# A minibinder for a nucleotidyltransferase domain, swap by swap

The target is a nucleotidyltransferase domain-containing protein from the Terrabacteria group.

Target sequence: MDLRQNVIESIRTLAKRNGVCKVILFGSRARGDNSARSDIDFAASGGNVAKFALDVDEETPALLSYDVVDLDRPVRQELIQDIRRDGVVLFEQQKA

Starting binder: SPARGKLRRAAALLEPDARELARKIERDGGPNARELLARVERLLSLVESARASLARGLSDAEARRRLRELRETYFDILRRYEEEREEARRAQ

The two are predicted to dock like this:
């Protein structure tokens, strides 16, 4: 996994703020075979995932691109398999 | 550019979320449902306009302006919706 600790901590804070129950890092950053400029791919479920994604884009460095997949909506099977294969859970909480 | 990328992602995220929010508002049927639905329709119009501008090409300044407008419009809808839900819970 190639993701800075301050980014991980920010993701956890933003997930809590938005009631998100689970955040999974996947793709090249989870595998560690990324370039420095590779996108950072998250999958999330629970709470307001759209607002979480907007807050991530607003509150993280402008030089990085973040993609957030909403697991509470239909997800292409190929993407589900990528998440299962490579996914690293960054944050998990029970619904309140 | 970072600004154009952020605008594209915001438009893609907001469209399905706004449509689902509209369905929830219709189902709930609260006293402000008509006003909230109108605000959601304005948001969807802004999303469509942003996509059209991205397809034609737009400056970074225009992308930042549109992104601010999308975020502000969406957060205002969420705030008003949450206030109405909270009031409904207190009235029960």
């Amino acid at each position: 996994m190639d993701l800075r600790q301050n980014v991980i901590e920010s993701i956890r804070t933003l997930a809590k703020r938005n009631g998100v129950c689970k955040v999974i890092l996947f793709g090249s950053r989870a595998r560690g075979d990324n370039s420095a400029r590779s996108d950072i791919d998250f999958a999330a479920s629970g709470g307001n995932v759209a607002k979480f994604a907007l807050d991530v884009d607003e509150e993280t460095p402008a030089l990085l691109s973040y993609d957030v997949v909403d697991l509470d909506r239909p997800v292409r099977q190929e993407l589900i398999q990528d998440i299962r294969r490579d996914g690293v859970v960054l944050f998990e909480q029970q619904k309140a | 550019s970072p600004a154009r990328g952020k605008l594209r992602r915001a438009a893609a995220l907001l469209e399905p979320d706004a449509r689902e929010l509209a369905r929830k508002i219709e189902r709930d049927g609260g006293p402000n449902a008509r006003e909230l639905l109108a605000r959601v329709e304005r948001l969807l119009s802004l999303v469509e306009s942003a996509r059209a501008s991205l397809a034609r090409g737009l400056s970074d300044a225009e992308a930042r302006r549109r992104l601010r407008e999308l975020r502000e419009t969406y957060f205002d809808i969420l705030r008003r919706y949450e206030e109405e839900r909270e009031e409904a819970r207190r009235a029960q």

Nobody has measured binding here: every structure and every effect described below is the output of a prediction model.

## 1. P16->L

This swap sits in helix 1 of the binder. Predicted affinity is diminished versus the best design so far, which at this point is the starting design, so P16 stays. In that design P16 rests against the target's R73. With leucine, the model settles on no dependable placement, so there are no new contacts to read. Leucine is greasy enough to touch the same neighbor, but it lacks proline's rigid ring, and that may be what is missed.

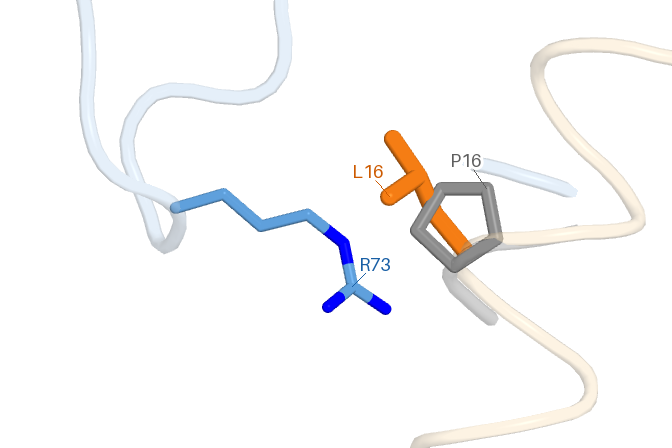
P16->L laid onto the earlier design's pose, near the target's R73, with the old side chain gray, the new one orange and the target's residue blue. Here and below, any dashes link polar atoms that lie close in one sampled model; a bond that most other predictions lack is treated as absent in the text.

## 2. L78->R

The swap is in helix 3. Once L78->R is in the sequence, predicted affinity is lower, and L78 is kept. The leucine makes only light contact with the target's N48 and K51. The arginine variant gives no reliable pose, so its contacts are unknown. A likely reason for the drop is charge: arginine brings a positive group to a spot beside K51, which is already positive.

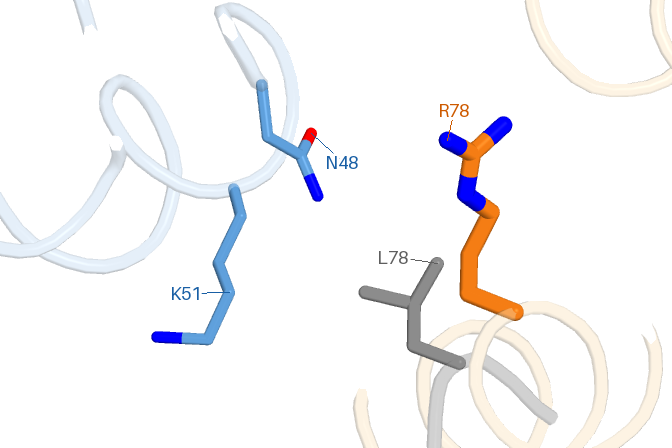
L78->R beside the target's N48 and K51.

## 3. K6->L

K6 lies near the start of helix 1. Were the binder to take on K6->L, the expected result would be a large loss of binding, so the lysine stays. K6 lies against the target's D57 and its side chain hydrogen-bonds to the backbone of that residue. The model cannot place the leucine variant with any confidence. Leucine can neither hydrogen-bond nor offer a positive charge to the acidic D57, which probably accounts for much of the loss.

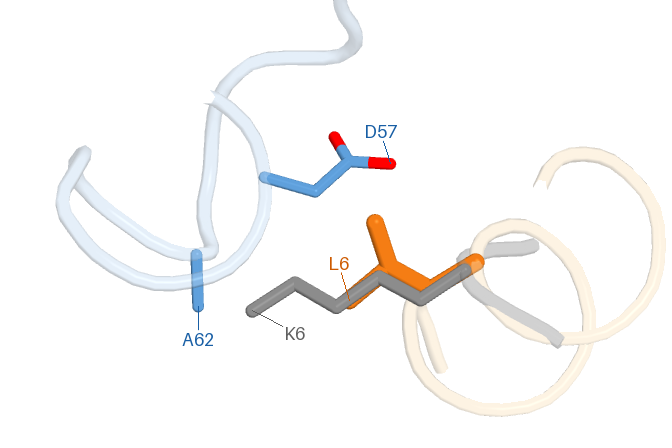
K6->L laid onto the earlier design's pose, near the target's D57 and A62.

## 4. L13->Y

L13 is in the middle of helix 1. Predicted affinity is diminished versus the best design so far, and L13 remains. The leucine sits against the target's A53, a small, nonpolar residue. For tyrosine the model offers no trustworthy arrangement, so what the ring would touch is unclear. Its bulk and its polar hydroxyl may both be awkward at a spot that leucine fills modestly.

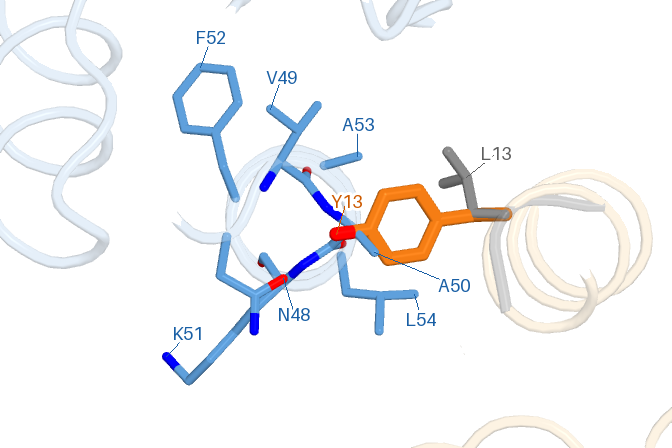
L13->Y laid onto the earlier design's pose, near the target's residues N48 to L54.

## 5. F75->M

This swap is in helix 3. Once F75->M is in the sequence, predicted affinity is higher, so M75 is carried forward. Both side chains pack on the target's K51. Elsewhere, the binder's R71 loses its hydrogen bond to the backbone of the target's L54, so the contacts alone do not explain the gain. One possibility is that methionine, slimmer and more flexible than phenylalanine, lies more easily along the lysine.

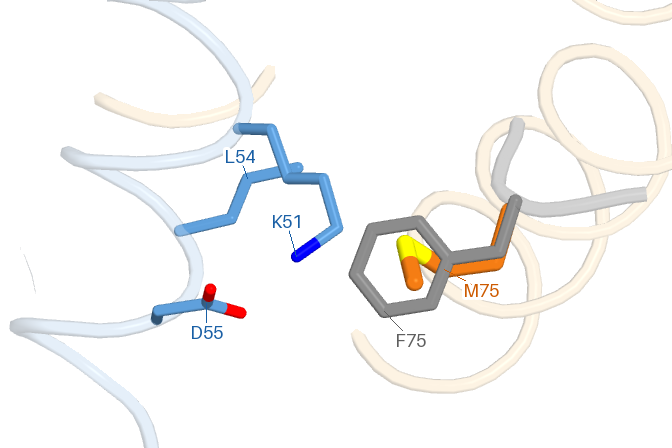
F75->M near the target's K51, L54 and D55.

## 6. L13->T

Position 13 is tried again, now with M75 in place. Were the binder to take on L13->T, the predicted result would be a large loss of binding, and L13 stays. The leucine's contact is with the target's A53, and the threonine variant yields no pose firm enough to interpret. Threonine is shorter and more polar than leucine, so it probably gives this nonpolar patch less to hold.

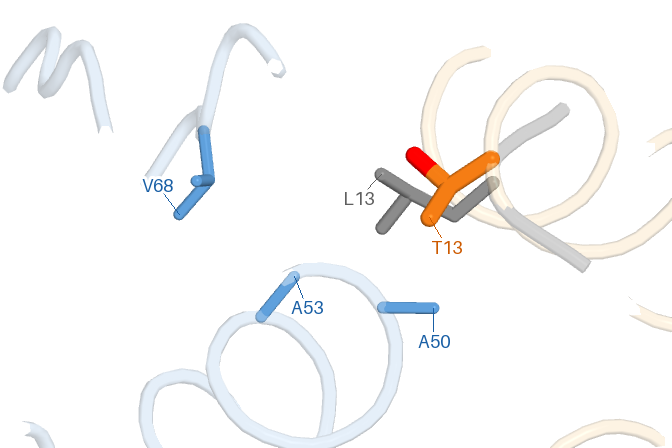
L13->T near the target's A50, A53 and V68.

## 7. L67->Y

L67 is near the beginning of helix 3. Predicted affinity is improved over the best design so far, so Y67 joins M75 in the design carried forward. The leucine has no lasting contact with the target, whereas the tyrosine packs on the target's L54. In exchange, the binder's R71 gives up its salt bridge with the target's E58. The larger aromatic side chain seems to turn an idle position into a working one.

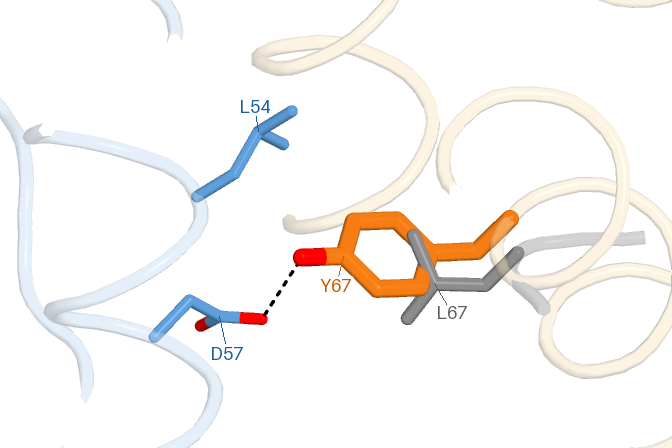
L67->Y near the target's L54 and D57.

## 8. P16->G + R85->A

One swap is in helix 1, the other far along helix 3. Once P16->G + R85->A is in the sequence, predicted affinity is far lower, and neither swap is kept. P16 packs on the target's R73, while R85 has no steady contact with the target. The model finds no convincing pose for the pair. Glycine has no side chain to set against R73 and loosens a helix, a plausible cause, but the two swaps are not separated here.

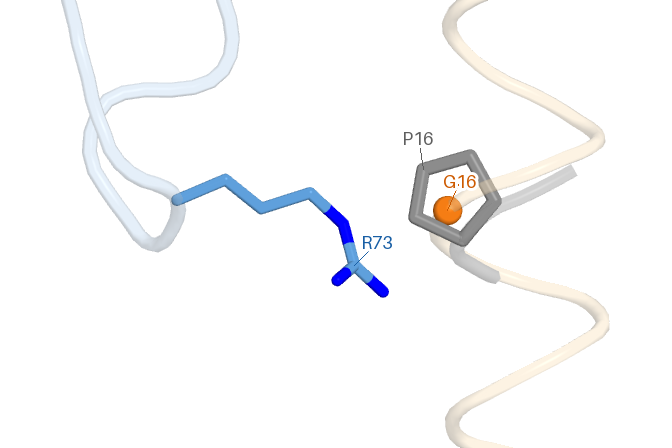
P16->G near the target's R73.

## 9. D17->E + Y74->Q

These swaps fall in helix 1 and helix 3. Were the binder to take on D17->E + Y74->Q, the expected result would be a large loss of binding, so both original residues stay. D17 packs on the target's A50 and forms a salt bridge with R73. Y74 hydrogen-bonds to N48 and packs on K51 and L54. No usable pose emerges for the double variant. Glutamate keeps the charge of aspartate, while glutamine gives up an aromatic ring, so the second swap looks the more suspect, though this test cannot prove it.

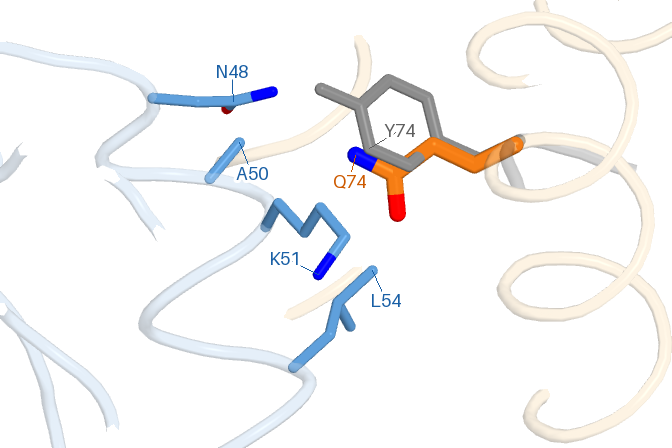
Y74->Q laid onto the earlier design's pose, near the target's N48, A50, K51 and L54.

## 10. L13->T

The same swap is now tested with Y67 also present. Predicted affinity is again diminished versus the best design so far, and L13 stays. Here the leucine only grazes the target's A50, A53 and V68, and the threonine packs on A50. The binder's L14 gains packing on L54, but R9 comes away from D67, Y67 from L54 and Y74 from K51. Threonine's smaller, more polar side chain again seems a poor stand-in for leucine, even where it does make contact.

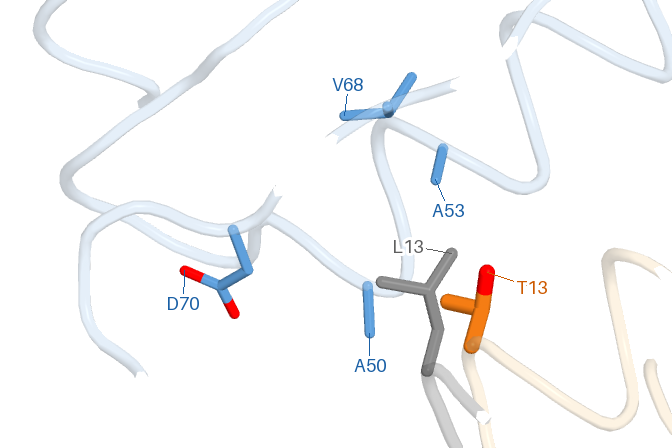
L13->T near the target's A50, A53, V68 and D70.

## 11. E20->N

E20 is in helix 1. Once E20->N is in the sequence, predicted affinity is lower, so E20 is kept. The glutamate forms a salt bridge with the target's R73, while the asparagine has no steady contact. D17 also loses its salt bridge with R73, and the binder's R23 now sits close to R73 with the same charge. Asparagine is neutral and cannot pair with an arginine as an acid does, which fits the loss.

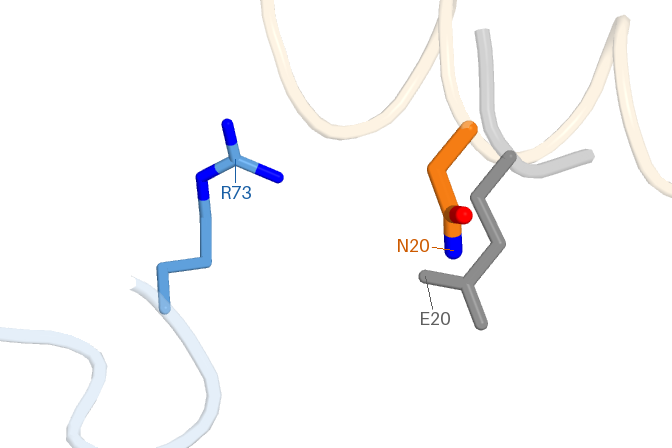
E20->N near the target's R73.

## 12. D17->G

D17 is in helix 1, one turn before E20. Were the binder to take on D17->G, the predicted result would be roughly no change in binding, and the best design so far keeps its aspartate. The swap removes the salt bridge with the target's R73 and leaves only a faint touch on A50. E20 loses its salt bridge with R73 too, R9 leaves D67 and Y67 leaves L54. Against that, K6 gains a salt bridge with E58 and L14 packs on L54. These gains may offset the losses.

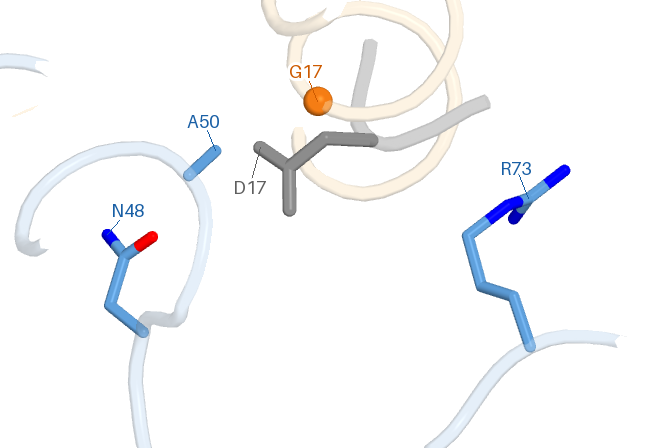
D17->G near the target's N48, A50 and R73.

## 13. Y67->F

This swap removes only the hydroxyl from the tyrosine in helix 3. Predicted affinity is greatly diminished versus the best design so far, so Y67 stays. The tyrosine packs on the target's L54. The phenylalanine packs on L54, D57 and E58, and both L14 and R71 gain packing on L54. More contact therefore comes with a worse prediction. The lost hydroxyl may matter, since phenylalanine sets a purely nonpolar ring beside two acids.

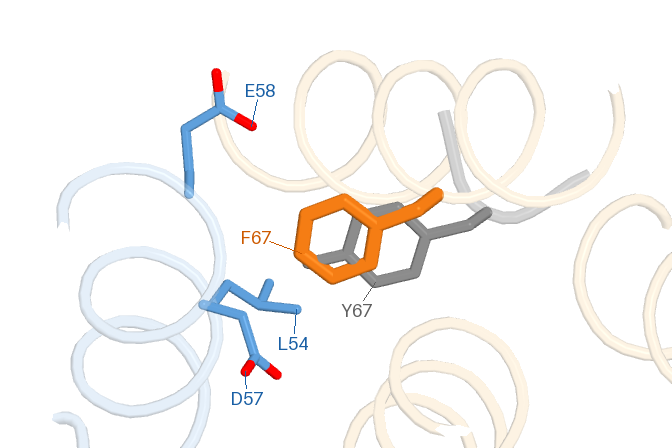
Y67->F near the target's L54, D57 and E58.

## 14. K6->R + E20->D

Both swaps are in helix 1, and each preserves its residue's charge. Once K6->R + E20->D is in the sequence, predicted affinity is higher, so R6 and D20 are carried forward with M75 and Y67. R6 packs on the target's D57 as K6 did, and D20 keeps the salt bridge with R73. L13 gains packing on A50. R71 exchanges a salt bridge with D55 for one with E58, and R9 no longer packs on D67. Keeping the charges probably preserves the main pairings, but the gain cannot be assigned to either swap.

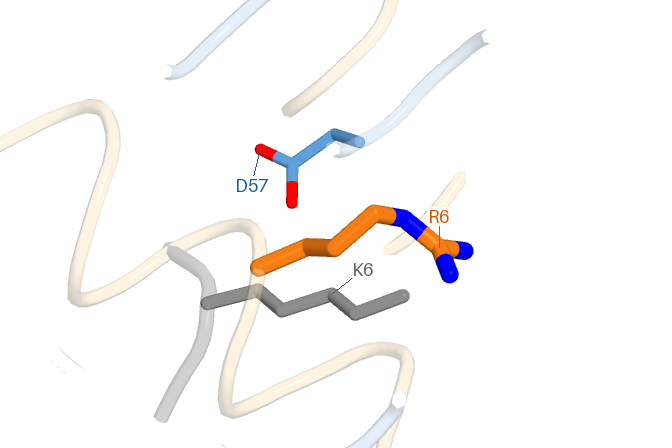
K6->R near the target's D57.

## 15. R9->I

R9 is in helix 1. Were the binder to take on R9->I, the predicted result would be a large loss of binding, and R9 stays. The arginine forms a salt bridge with the target's D57, and its side chain hydrogen-bonds to both the backbone and the side chain of Y66, which it also packs on. The isoleucine only packs on D67. R6 and R71 pick up salt bridges with D57 and D55, and M75 packs on L54, but Y67 loses its hydrogen bond to E58. An uncharged side chain cannot replace the arginine's polar links.

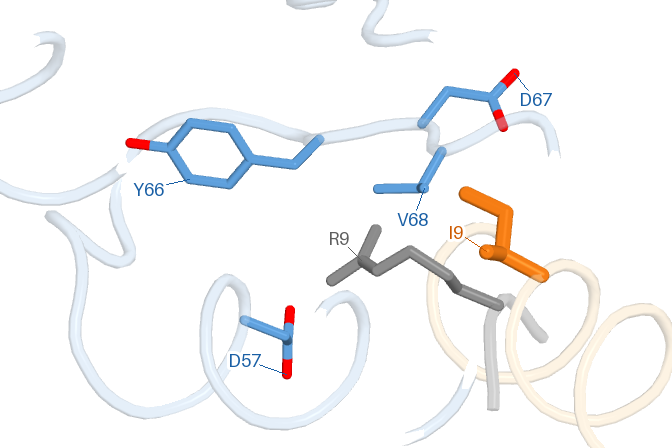
R9->I near the target's D57, Y66, D67 and V68.

## 16. R9->H + P16->W

Both swaps are in helix 1. Predicted affinity is greatly diminished versus the best design so far, and neither is kept. H9 packs on the target's D67 and V68 and hydrogen-bonds to the backbone of V68, but the arginine's links to D57 and Y66 are gone. W16 still packs on R73, as P16 does. Even so, D17 and D20 both lose their salt bridges with R73, and Y67 loses its hydrogen bond to E58. Histidine is shorter than arginine and often uncharged, a likely handicap, though the tryptophan may share the blame.

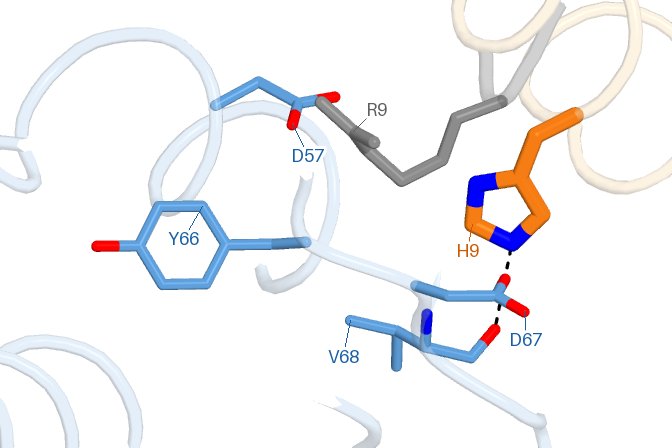
R9->H near the target's D57, Y66, D67 and V68.

## 17. R6->E + M75->K

One swap is in helix 1, the other in helix 3. Once R6->E + M75->K is in the sequence, predicted affinity is far lower, so R6 and M75 stay. E6 places a negative charge close to the target's negative D57. K75 leaves K51 and forms a salt bridge with D55, and R9 gains one with D67 while coming off Y66. L13 loses A50, and Y67 loses its hydrogen bond to E58. Repulsion between E6 and D57 is a probable contributor, though the swaps are not tested apart.

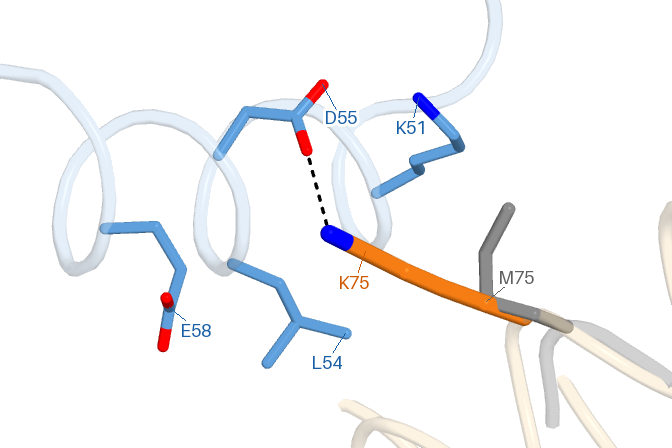
M75->K near the target's K51, L54, D55 and E58.

## 18. Y74->I

Y74 is in helix 3. Were the binder to take on Y74->I, the expected result would be a large loss of binding, and Y74 remains. The tyrosine hydrogen-bonds to the target's N48 and packs on K51 and L54. The isoleucine variant has no pose that can be relied on. Isoleucine can still offer a nonpolar surface, but it has neither a ring nor a hydroxyl, so the hydrogen bond to N48 has no replacement.

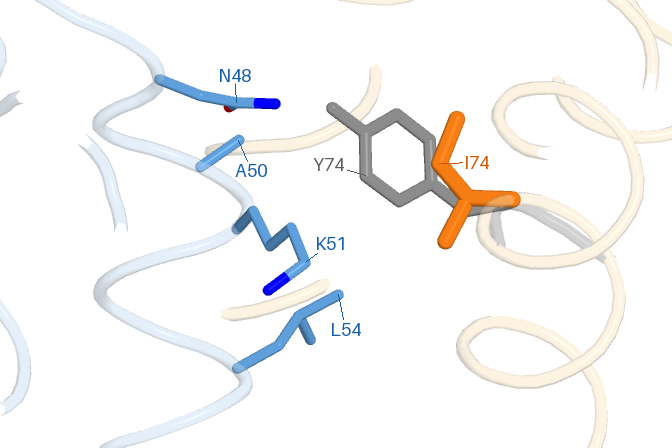
Y74->I laid onto the earlier design's pose, near the target's N48, A50, K51 and L54.

## 19. P2->A + R9->I

Both swaps are in helix 1. Predicted affinity is greatly diminished versus the best design so far, and neither swap is adopted. P2 only brushes the target's L64, and A2 has no steady contact. I9 again packs on D67 in place of the arginine's links to D57 and Y66. R6 and R71 gain salt bridges with D57 and D55, but R71 loses the one with E58, L13 leaves A50 and Y67 loses its hydrogen bond to E58. The result matches R9->I alone in direction and size, so the missing arginine is the likelier cause.

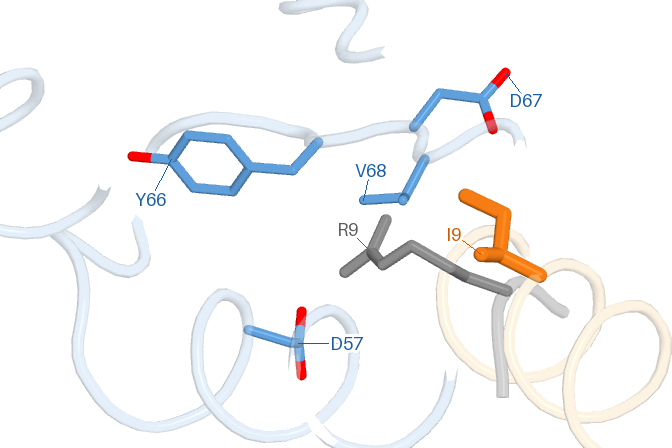
R9->I near the target's D57, Y66, D67 and V68.

## The best design overall

The best design overall is the one from variant 14. It differs from the start by K6->R, E20->D, L67->Y and F75->M, and its predicted affinity is far higher than the starting design's.

Final binder: SPARGRLRRAAALLEPDARDLARKIERDGGPNARELLARVERLLSLVESARASLARGLSDAEARRRYRELRETYMDILRRYEEEREEARRAQ

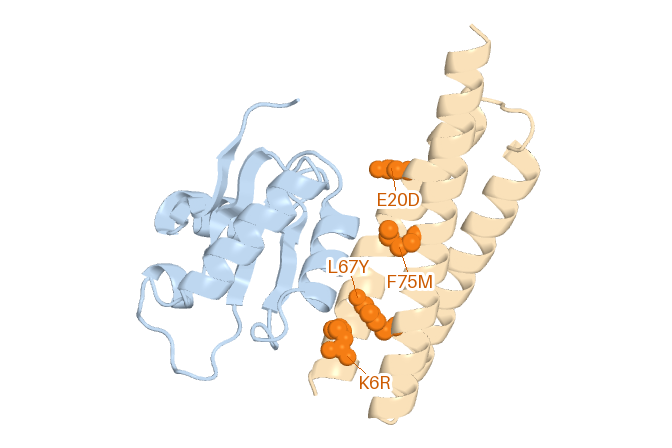
The whole final complex, with the target pale blue, the binder pale orange and the side chains that differ from the start shown as orange spheres.

## What this target wants from a binder

The predictions favor a binder that meets this target with two helices and matches its charges. Around the target's D57 and Y66, helix 1 needs positive, hydrogen-bonding side chains. Arginine at position 9 is the clearest case, since every variant without it fares far worse. Position 6 also calls for a positive residue: leucine there is predicted to be far worse, and glutamate appears only in a failing pair. Arginine arrives in an improving pair, so its edge over lysine is unproven.

Around the target's R73, the predictions favor an acid at position 20, where neutral asparagine does worse. Aspartate is at least compatible, though its own contribution is not isolated. D17 also pairs with R73 but looks dispensable, since glycine there changes little. Proline is the safest choice at position 16: leucine is predicted to be worse, and glycine and tryptophan occur only in failing pairs. Between these sites, position 13 wants leucine, as both tyrosine and threonine lose ground.

On helix 3, tyrosine is favored at 67 and 74. At 67 it outperforms both leucine and phenylalanine, which suggests that ring and hydroxyl both count. At 74 isoleucine is far worse, and glutamine fails alongside another swap. Near the target's K51, the predictions favor methionine at 75 and leucine at 78, and advise against adding positive charge: arginine at 78 is worse, and lysine at 75 appears only in a failing pair. R71, which pairs with E58 in the final model, is never varied, so its importance remains open.

The broader lesson is that contact counts mislead. Y67->F gains packing and M75->K gains a salt bridge, yet both variants are predicted to bind far worse. The safer course, on these predictions, is to protect the arginine at 9 and the two tyrosines first, and to avoid placing like charges together or putting greasy side chains where the target offers an acid.